The surface this nanobody covers lies on a DUF35 domain-containing protein from Pseudomonadota. It runs from the end of a helix across several strands to a loop near the C-terminus, and it mixes arginines, nonpolar side chains and exposed backbone.

Target sequence: MSSVQTEIPLDPNSRPHWEAATRGVLLVQRCTDCGTHRFPAAWQCAHCHGRNAEWVALSGLGRIESFCTFHKAYWPSVRDQLPYTVVQVMLDEGVRYMSSMAGNPGPQMQIGLRVRAWFDPVSPTLTLIRFAPADAPAPRS

Starting nanobody (VHH): QVQLVETGGGLVQPGGSLRLSCTASGFTFNNDGMTWYRQAPGKQRELVAVISSDNEIYNYTDSVRGRFTISRDNTKNMVYLQMNSLKPEDTAVYYCNVYNSFSWGQGTQVTVSS

Computed backbone of the complex, before any changes:
């Protein structure tokens, strides 16, 4: 049985993000004109319309803004990992990031939950950035 | 089982320096990113510094940039935080973290007091 594989359509402009994930960092663009962080990559800042950006590593900390827990396998690749929880995380640096919880967060799952990035190497060339409760003990294996 | 141990904290006067160390037992660093966080009383845990597994990518929170330096030595399974020009607002418990560890160690207390 293969592990859950979330095939993310890799935007070529966001390649630095995905390459950095394999090295254990959450890398996003930061507008050099106004300081606004963003992901996915864009040629123009949505806040100030500036065109200059740099790639910076973020804390990996954030809060759950919304979530949905699935108890059915809508694709064969998730059958062995039910239930799984899709999350929208507001990162501390002001970037919304869509992903999933690493493992089962249990009864702590709620809007506002403090979370930390969890780097999940799903293949030799792809590492996903998932999330786990920031102050919880290590997930049970 | 991964255990993270932070050392090197202590009481220091403003302007002083400390070098924090983080070691892991139960595994060898590999493709792991490493992060230092800190938590002051009554506040949430915040980023101090982050470094990629190959030492090519790093960042610091603005309040410590230019004063703190993160580094790692994969051959010794060690991560360091050199803290210079310490200020009272740097007072906190400092924690290191590695890829796929959700456990926090005890941390190491840094107290900067005049």
């Amino acid at each position: 049985m293969s592990s859950v594989q979330t095939e993310i359509p890799l935007d070529p402009n966001s390649r630095p993000h995905w390459e950095a994930a394999t090295r254990g960092v959450l890398l996003v663009q930061r507008c050099t004109d106004c300081g606004t962080h963003r992901f996915p990559a864009a040629w123009q800042c949505a806040h100030c319309h500036g065109r200059n950006a740099e790639w910076v590593a973020l804390s990996g900390l954030g809060r759950i803004e919304s979530f949905c827990t699935f108890h059915k396998a809508y694709w064969p690749s998730v059958r062995d990992q039910l239930p799984y929880t899709v999350v929208q995380v507001m990162l501390d640096e002001g970037v919304r990031y869509m992903s999933s919880m690493a493992g089962n967060p249990g009864p702590q799952m709620q809007i506002g939950l403090r979370v930390r990035a969890w780097f999940d190497p799903v293949s030799p060339t792809l590492t996903l950035i998932r999330f786990a409760p920031a102050d919880a003990p290590a997930p049970r294996s | 089982q991964v255990q993270l141990v932070e050392t090197g904290g202590g009481l220091v006067q403003p302007g002083g320096s400390l070098r924090l160390s983080c070691t892991a037992s139960g595994f060898t660093f590999n493709n792991d990113g490493m992060t230092w966080y800190r938590q002051a009383p009554g506040k949430q845990r915040e980023l101090v510094a982050v470094i990629s597994s190959d030492n090519e990518i790093y960042n610091y929170t603005d309040s410590v940039r230019g004063r703190f330096t993160i580094s790692r030595d994969n051959t010794k399974n060690m991560v360091y935080l050199q803290m210079n020009s310490l200020k009272p607002e740097d007072t906190a418990v400092y924690y290191c973290n590695v890829y796929n560890s959700f456990s926090w160690g005890q941390g190491t207390q840094v107290t900067v007091s005049s």

Nothing here is measured: the structures and the effects on binding are all computed. Residues are numbered sequentially along each chain, without an antibody numbering scheme. Each variant is built on and compared with the reference, the best design so far.

## G33D

Binder Gly33 in CDR1 grazes target Arg23 and Gly24. If the G33D variant were made, would it lose grip in the model? Yes, its predicted grip loosens greatly. No reliable pose emerges, perhaps because a charged side chain fits poorly so near the target's backbone.

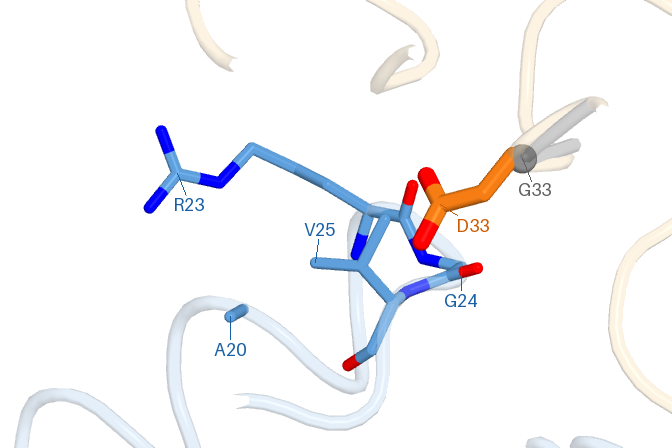
G33D is laid onto the earlier pose beside target Ala20, Arg23, Gly24 and Val25, with the old side chain gray, the new one orange and the target blue. Here and below, any dashes link polar atoms that lie close in one sampled model; a bond that most other predictions lack is treated as absent in the text.

## N97V

Binder Asn97 in CDR3 hydrogen-bonds to target Arg116. Could N97V cost some predicted grip? No, it stays about as before, and the reference is kept. Valine rests against Arg116, which may offset the lost bond, although some packing on target Arg23 and Trp118 also disappears.

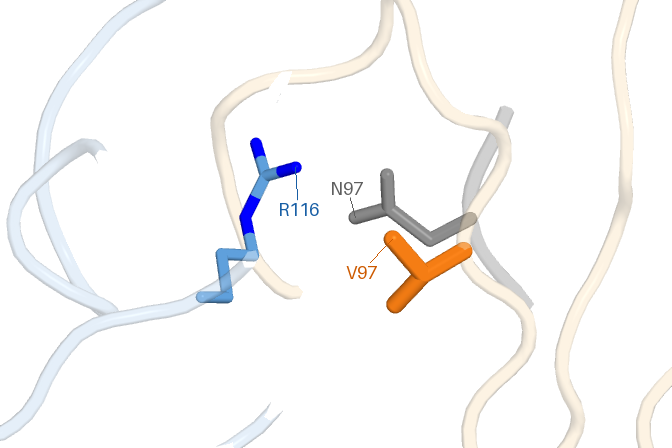
N97V is shown with target Arg116.

## I57L/Y99D

Binder Ile57 lies against target Ala20, Arg23 and Val25, while binder Tyr99 touches target Phe119 and Pro121 and bonds to the Phe119 backbone. Does I57L/Y99D improve predicted affinity? No, it drops, and the pose is uncertain. Trading an aromatic ring for a charge beside nonpolar residues is a plausible cause, but the substitutions cannot be judged separately.

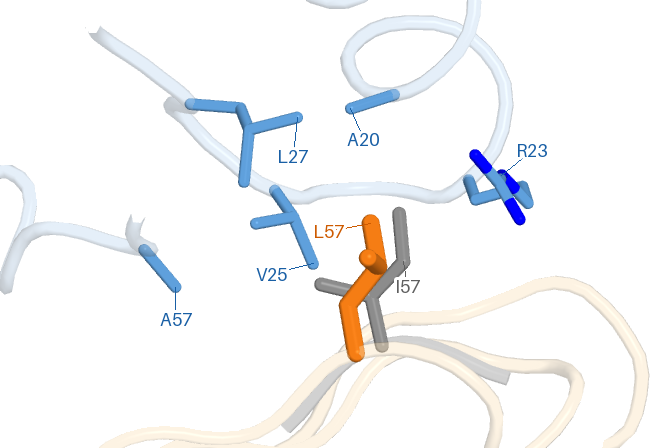
I57L is shown with target Ala20, Arg23, Val25, Leu27 and Ala57.

## I57S

This variant changes only binder Ile57, the neighbor of target Ala20, Arg23 and Val25. Would I57S loosen the modelled grip? No, it is about the same, and the reference stands. The binder adopts a different pose, with Ser57 against target Phe70, so the tie does not show that serine suits the original site.

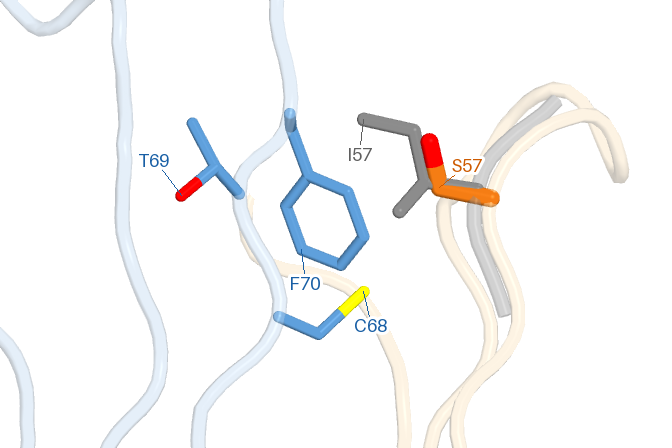
I57S is shown near target Cys68, Thr69 and Phe70, with the old binder laid onto the new pose.

## S53N

Binder Ser53 in CDR2 touches target Arg23, and their backbones share a hydrogen bond. Could S53N cost some grip? Yes, the computed grip loosens. No dependable pose results; the larger amide may hinder the close approach of the backbones.

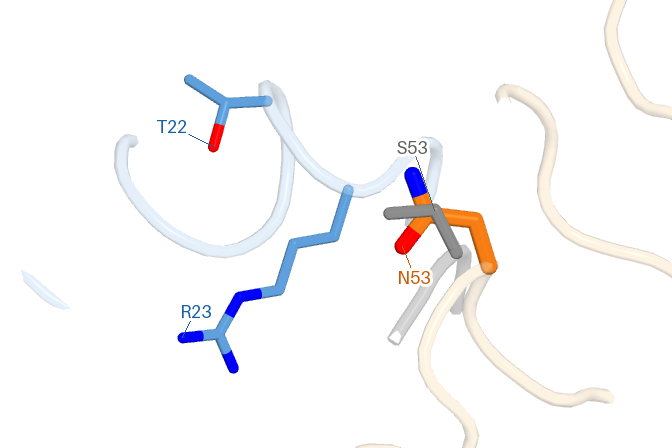
S53N is shown with target Thr22 and Arg23.

## E56Q/N59L

Binder Glu56 brushes target Arg23, and binder Asn59 sits against target Ala57 and bonds to its backbone. Does E56Q/N59L raise affinity? No, predicted affinity falls, with no settled pose. Leucine's side chain cannot hydrogen-bond, which may matter, though the loss of charge at position 56 could contribute too.

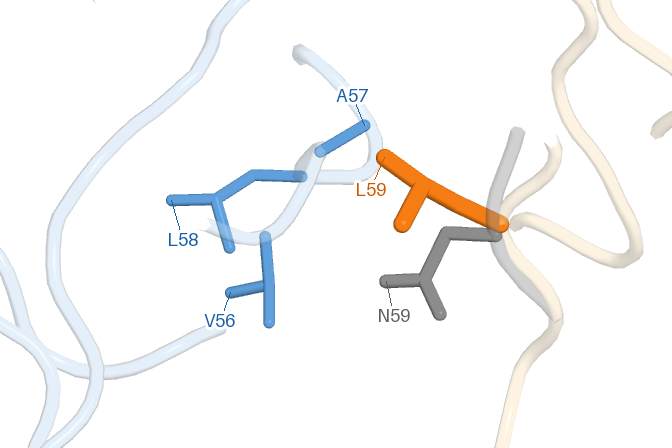
N59L is laid onto the earlier pose beside target Val56, Ala57 and Leu58.

## F29S

Binder Phe29 in CDR1 has no lasting contact with the target. If the F29S variant were made, would it lose grip? No, its predicted grip tightens, and it becomes the reference. Ser29 makes no consistent contact either, so direct contacts do not explain the gain. A change in the shape of CDR1 is one possibility.

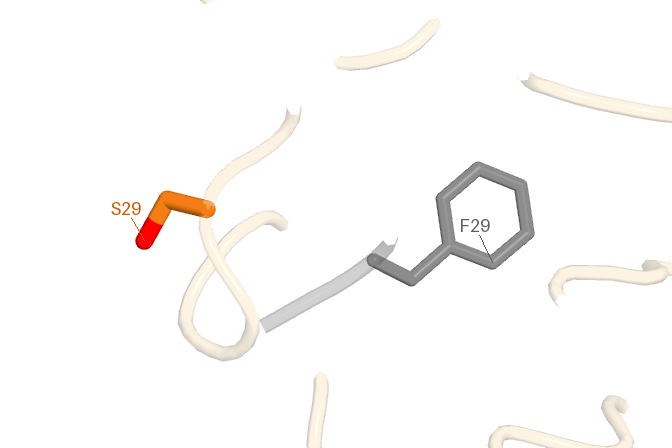
F29S is shown with the old binder laid onto the new pose and no target residue close enough to draw.

## V98E

Binder Val98 in CDR3 only just reaches target Arg116. Could V98E weaken the binder's hold? Yes, the modelled hold loosens. Glutamate stays at the fringe of Arg116 without forming a salt bridge, and binder Asn97 loses its bond to that arginine. The new charge may disturb the loop while gaining no partner.

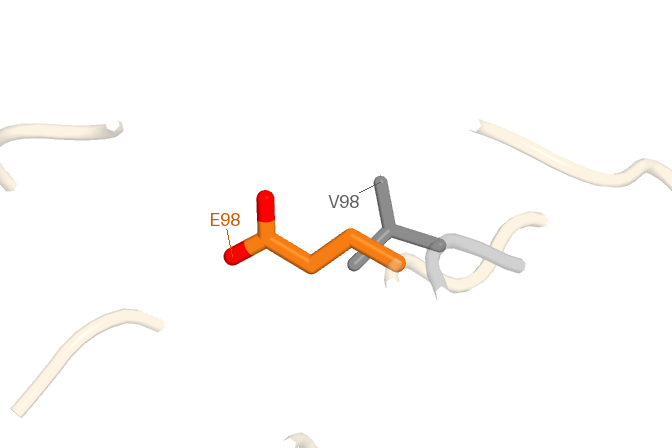
V98E is shown with no target residue close enough to draw.

## V50Y/S53N

Binder Val50 skims target Val25, Ala57 and Leu58, and binder Ser53 bonds to the backbone of target Arg23. Does V50Y/S53N improve affinity? No, computed affinity drops sharply, and the binder cannot be placed reliably. S53N was already unfavorable on the earlier reference, and a bulky tyrosine may add crowding.

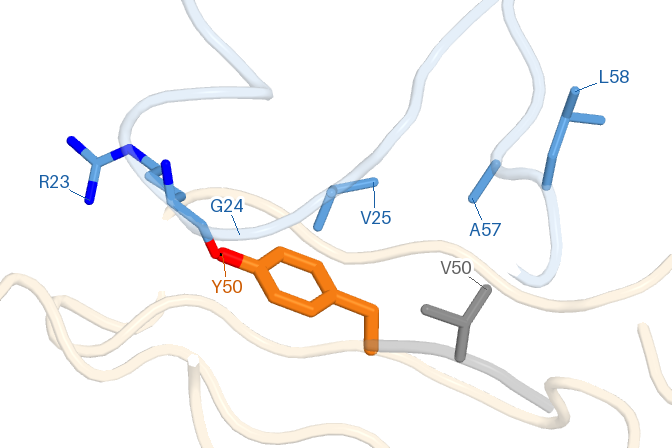
V50Y is shown with target Arg23, Gly24, Val25, Ala57 and Leu58.

## S52Y

In the reference, binder Ser52 in CDR2 touches target Val25. Would the S52Y variant lose grip? No, its predicted grip tightens greatly, and S52Y joins F29S in the reference.

Tyr52 lies against both Arg23 and Val25 of the target, and the pose shifts. Binder Asp32 gains a salt bridge with Arg23, and binder Gly33 a backbone hydrogen bond to it. Contacts from binder Asn31, Tyr37 and Gln44 to target Gly24, Leu61 and Arg63, respectively, are lost. A closer fit around Arg23 probably outweighs these losses.

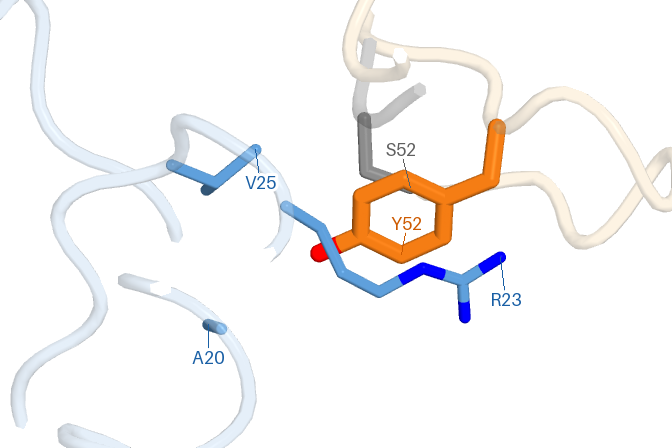
S52Y is shown with target Ala20, Arg23 and Val25.

## Y99N

Binder Tyr99 now nestles against target Arg23, Gly24 and Phe119. Could Y99N cost some grip? Yes, the predicted grip is far looser, with no trustworthy pose. Asparagine is probably too short and polar to span helix and strand as the ring does, a reading that also fits I57L/Y99D.

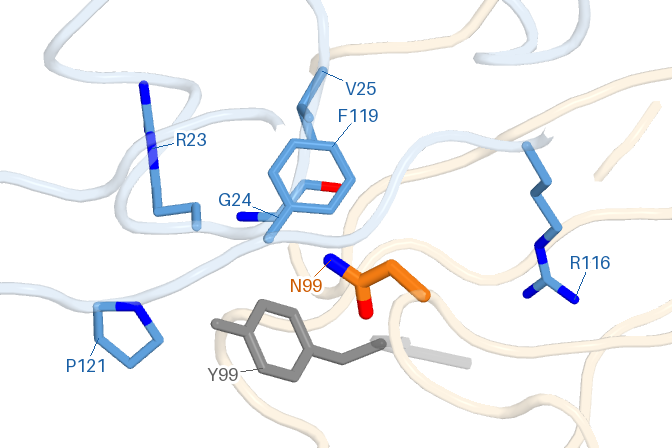
Y99N is shown with target Arg23, Gly24, Val25, Arg116, Phe119 and Pro121.

## D54S/F102M

Binder Asp54 forms a salt bridge with target Arg23, and binder Phe102 sits among target Arg116, Trp118, Ala132, Ala138 and Pro139. Does D54S/F102M improve affinity? No, modelled affinity falls steeply.

The pose shifts, Ser54 has no stable contact, and Met102 keeps much of the packing but touches target Pro137 in place of Pro139. The missing salt bridge, the missing ring or both could be responsible.

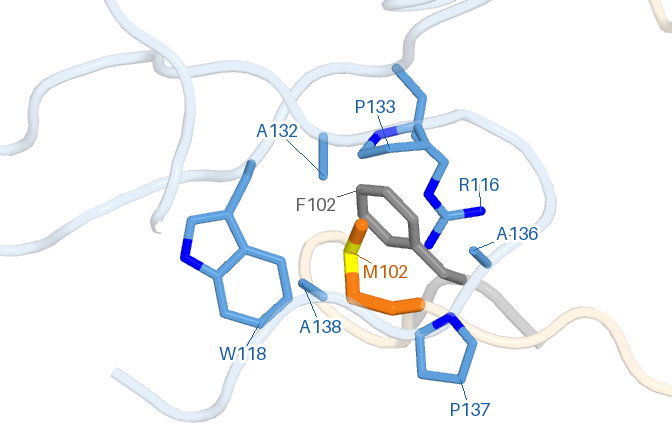
F102M is shown with target Arg116, Trp118, Ala132, Pro137 and Ala138.

## G33A/Y52T

Binder Gly33 bonds backbone to backbone with target Arg23, and binder Tyr52 covers target Arg23 and Val25. If the G33A/Y52T variant were made, would it lose grip? No, its computed grip tightens, and both substitutions enter the reference.

Ala33 keeps the backbone bond and Thr52 still touches Arg23. Binder Asn97 regains its bond to target Arg116, while binder Asp32 loses its salt bridge. Alanine may steady the backbone, or threonine may fit more compactly, but neither is tested alone.

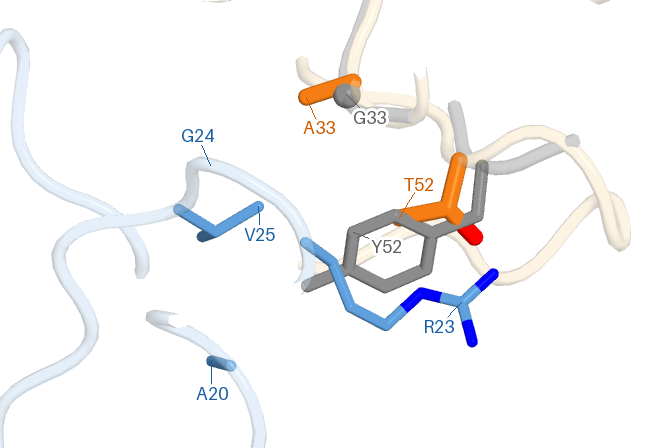
Y52T and G33A are shown with target Ala20, Arg23, Gly24 and Val25.

## D32N/A33G

Binder Asp32 now only brushes target Arg23, while binder Ala33 bonds to its backbone. Could D32N/A33G cost some grip? Yes, the predicted grip loosens.

Asn32 lightly touches target Thr22 and Arg23, and Gly33 keeps the bond. Binder Tyr99 and Phe102 lose their packing against target Arg23 and Ala117, respectively. This fits a steadying role for alanine, though removing the negative charge near Arg23 could also explain it.

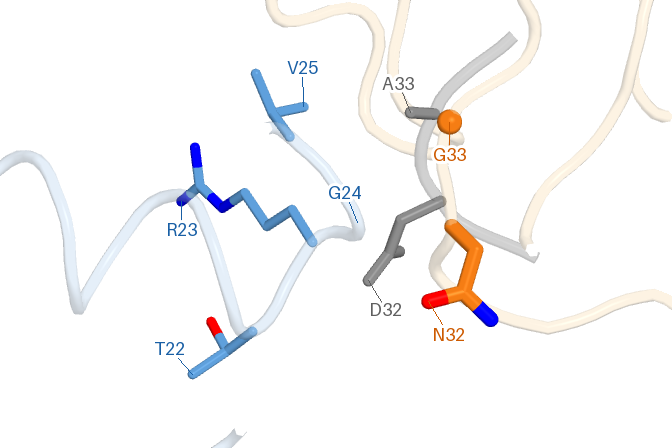
A33G and D32N are shown with target Thr22, Arg23, Gly24 and Val25.

## Y58R/F102T

Binder Tyr58 covers target Ala20, Val25 and Leu27, and binder Phe102 fills the patch around target Trp118. Does Y58R/F102T improve affinity? No, predicted affinity drops a long way.

Arg58 finds no lasting partner, and Thr102 reaches only target Trp118 and Pro137. Binder Asn97 and Trp104 lose contacts with target Arg116, and new contacts elsewhere do not compensate. Removing rings from largely nonpolar surfaces is the likely cause, with each substitution's share unknown.

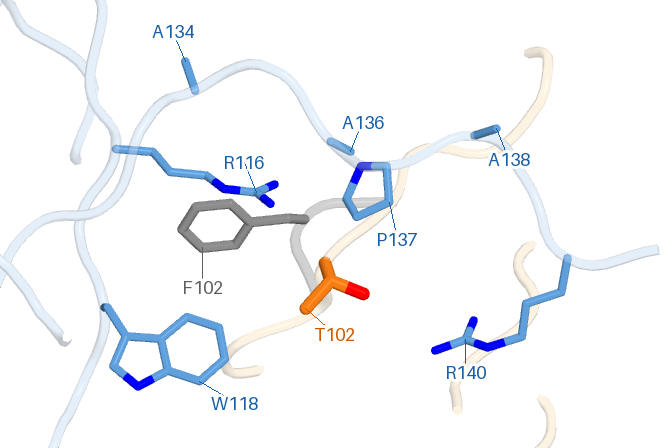
F102T is shown with target Arg116, Trp118, Ala134, Ala136, Pro137, Ala138 and Arg140.

## The resulting design

The best design carries F29S/G33A/S52T relative to the start. It is predicted to bind far better, with a confidently modelled interface.

Final sequence: QVQLVETGGGLVQPGGSLRLSCTASGFTSNNDAMTWYRQAPGKQRELVAVITSDNEIYNYTDSVRGRFTISRDNTKNMVYLQMNSLKPEDTAVYYCNVYNSFSWGQGTQVTVSS

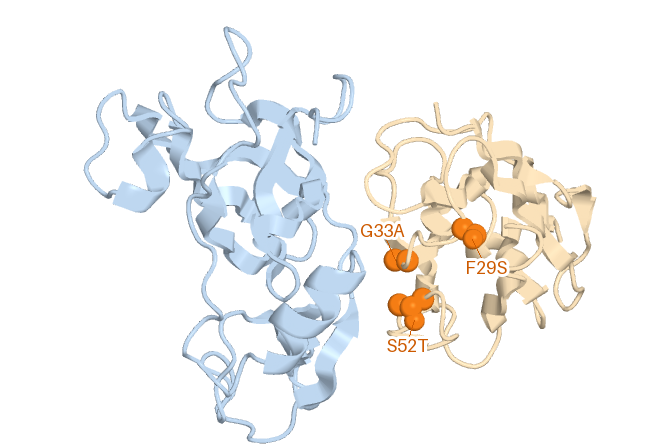
The final complex shows the target in pale blue and the binder in pale orange, with side chains that differ from the start as orange spheres.

The predictions favor a binder that fits closely around target Arg23, with a backbone bond from Ala33, packing from Thr52 and a salt bridge from Asp54. Tyrosine also serves at binder position 52, and serine is preferred to phenylalanine at 29, away from the interface.

They also favor keeping the binder's aromatic side chains: Tyr99 between target Arg23 and Phe119, Phe102 beside target Trp118, and Tyr58 over target Ala20, Val25 and Leu27. Of these, only Tyr99 is tested alone. Polar groups complete the modelled interface. Binder Tyr37, Asn59 and Asn100 bond to exposed target backbone, binder Asn97 and Ser101 bond to target Arg116, and binder Asp62 and Arg65 pair with target Arg30 and Glu54.

On the binder, the predictions argue against aspartate at 33, glutamate at 98, asparagine at 53 and a small polar residue at 99. Less certainly, they discourage added bulk at 50 and the loss of Asp54, Asn59 or the rings at 58 and 102.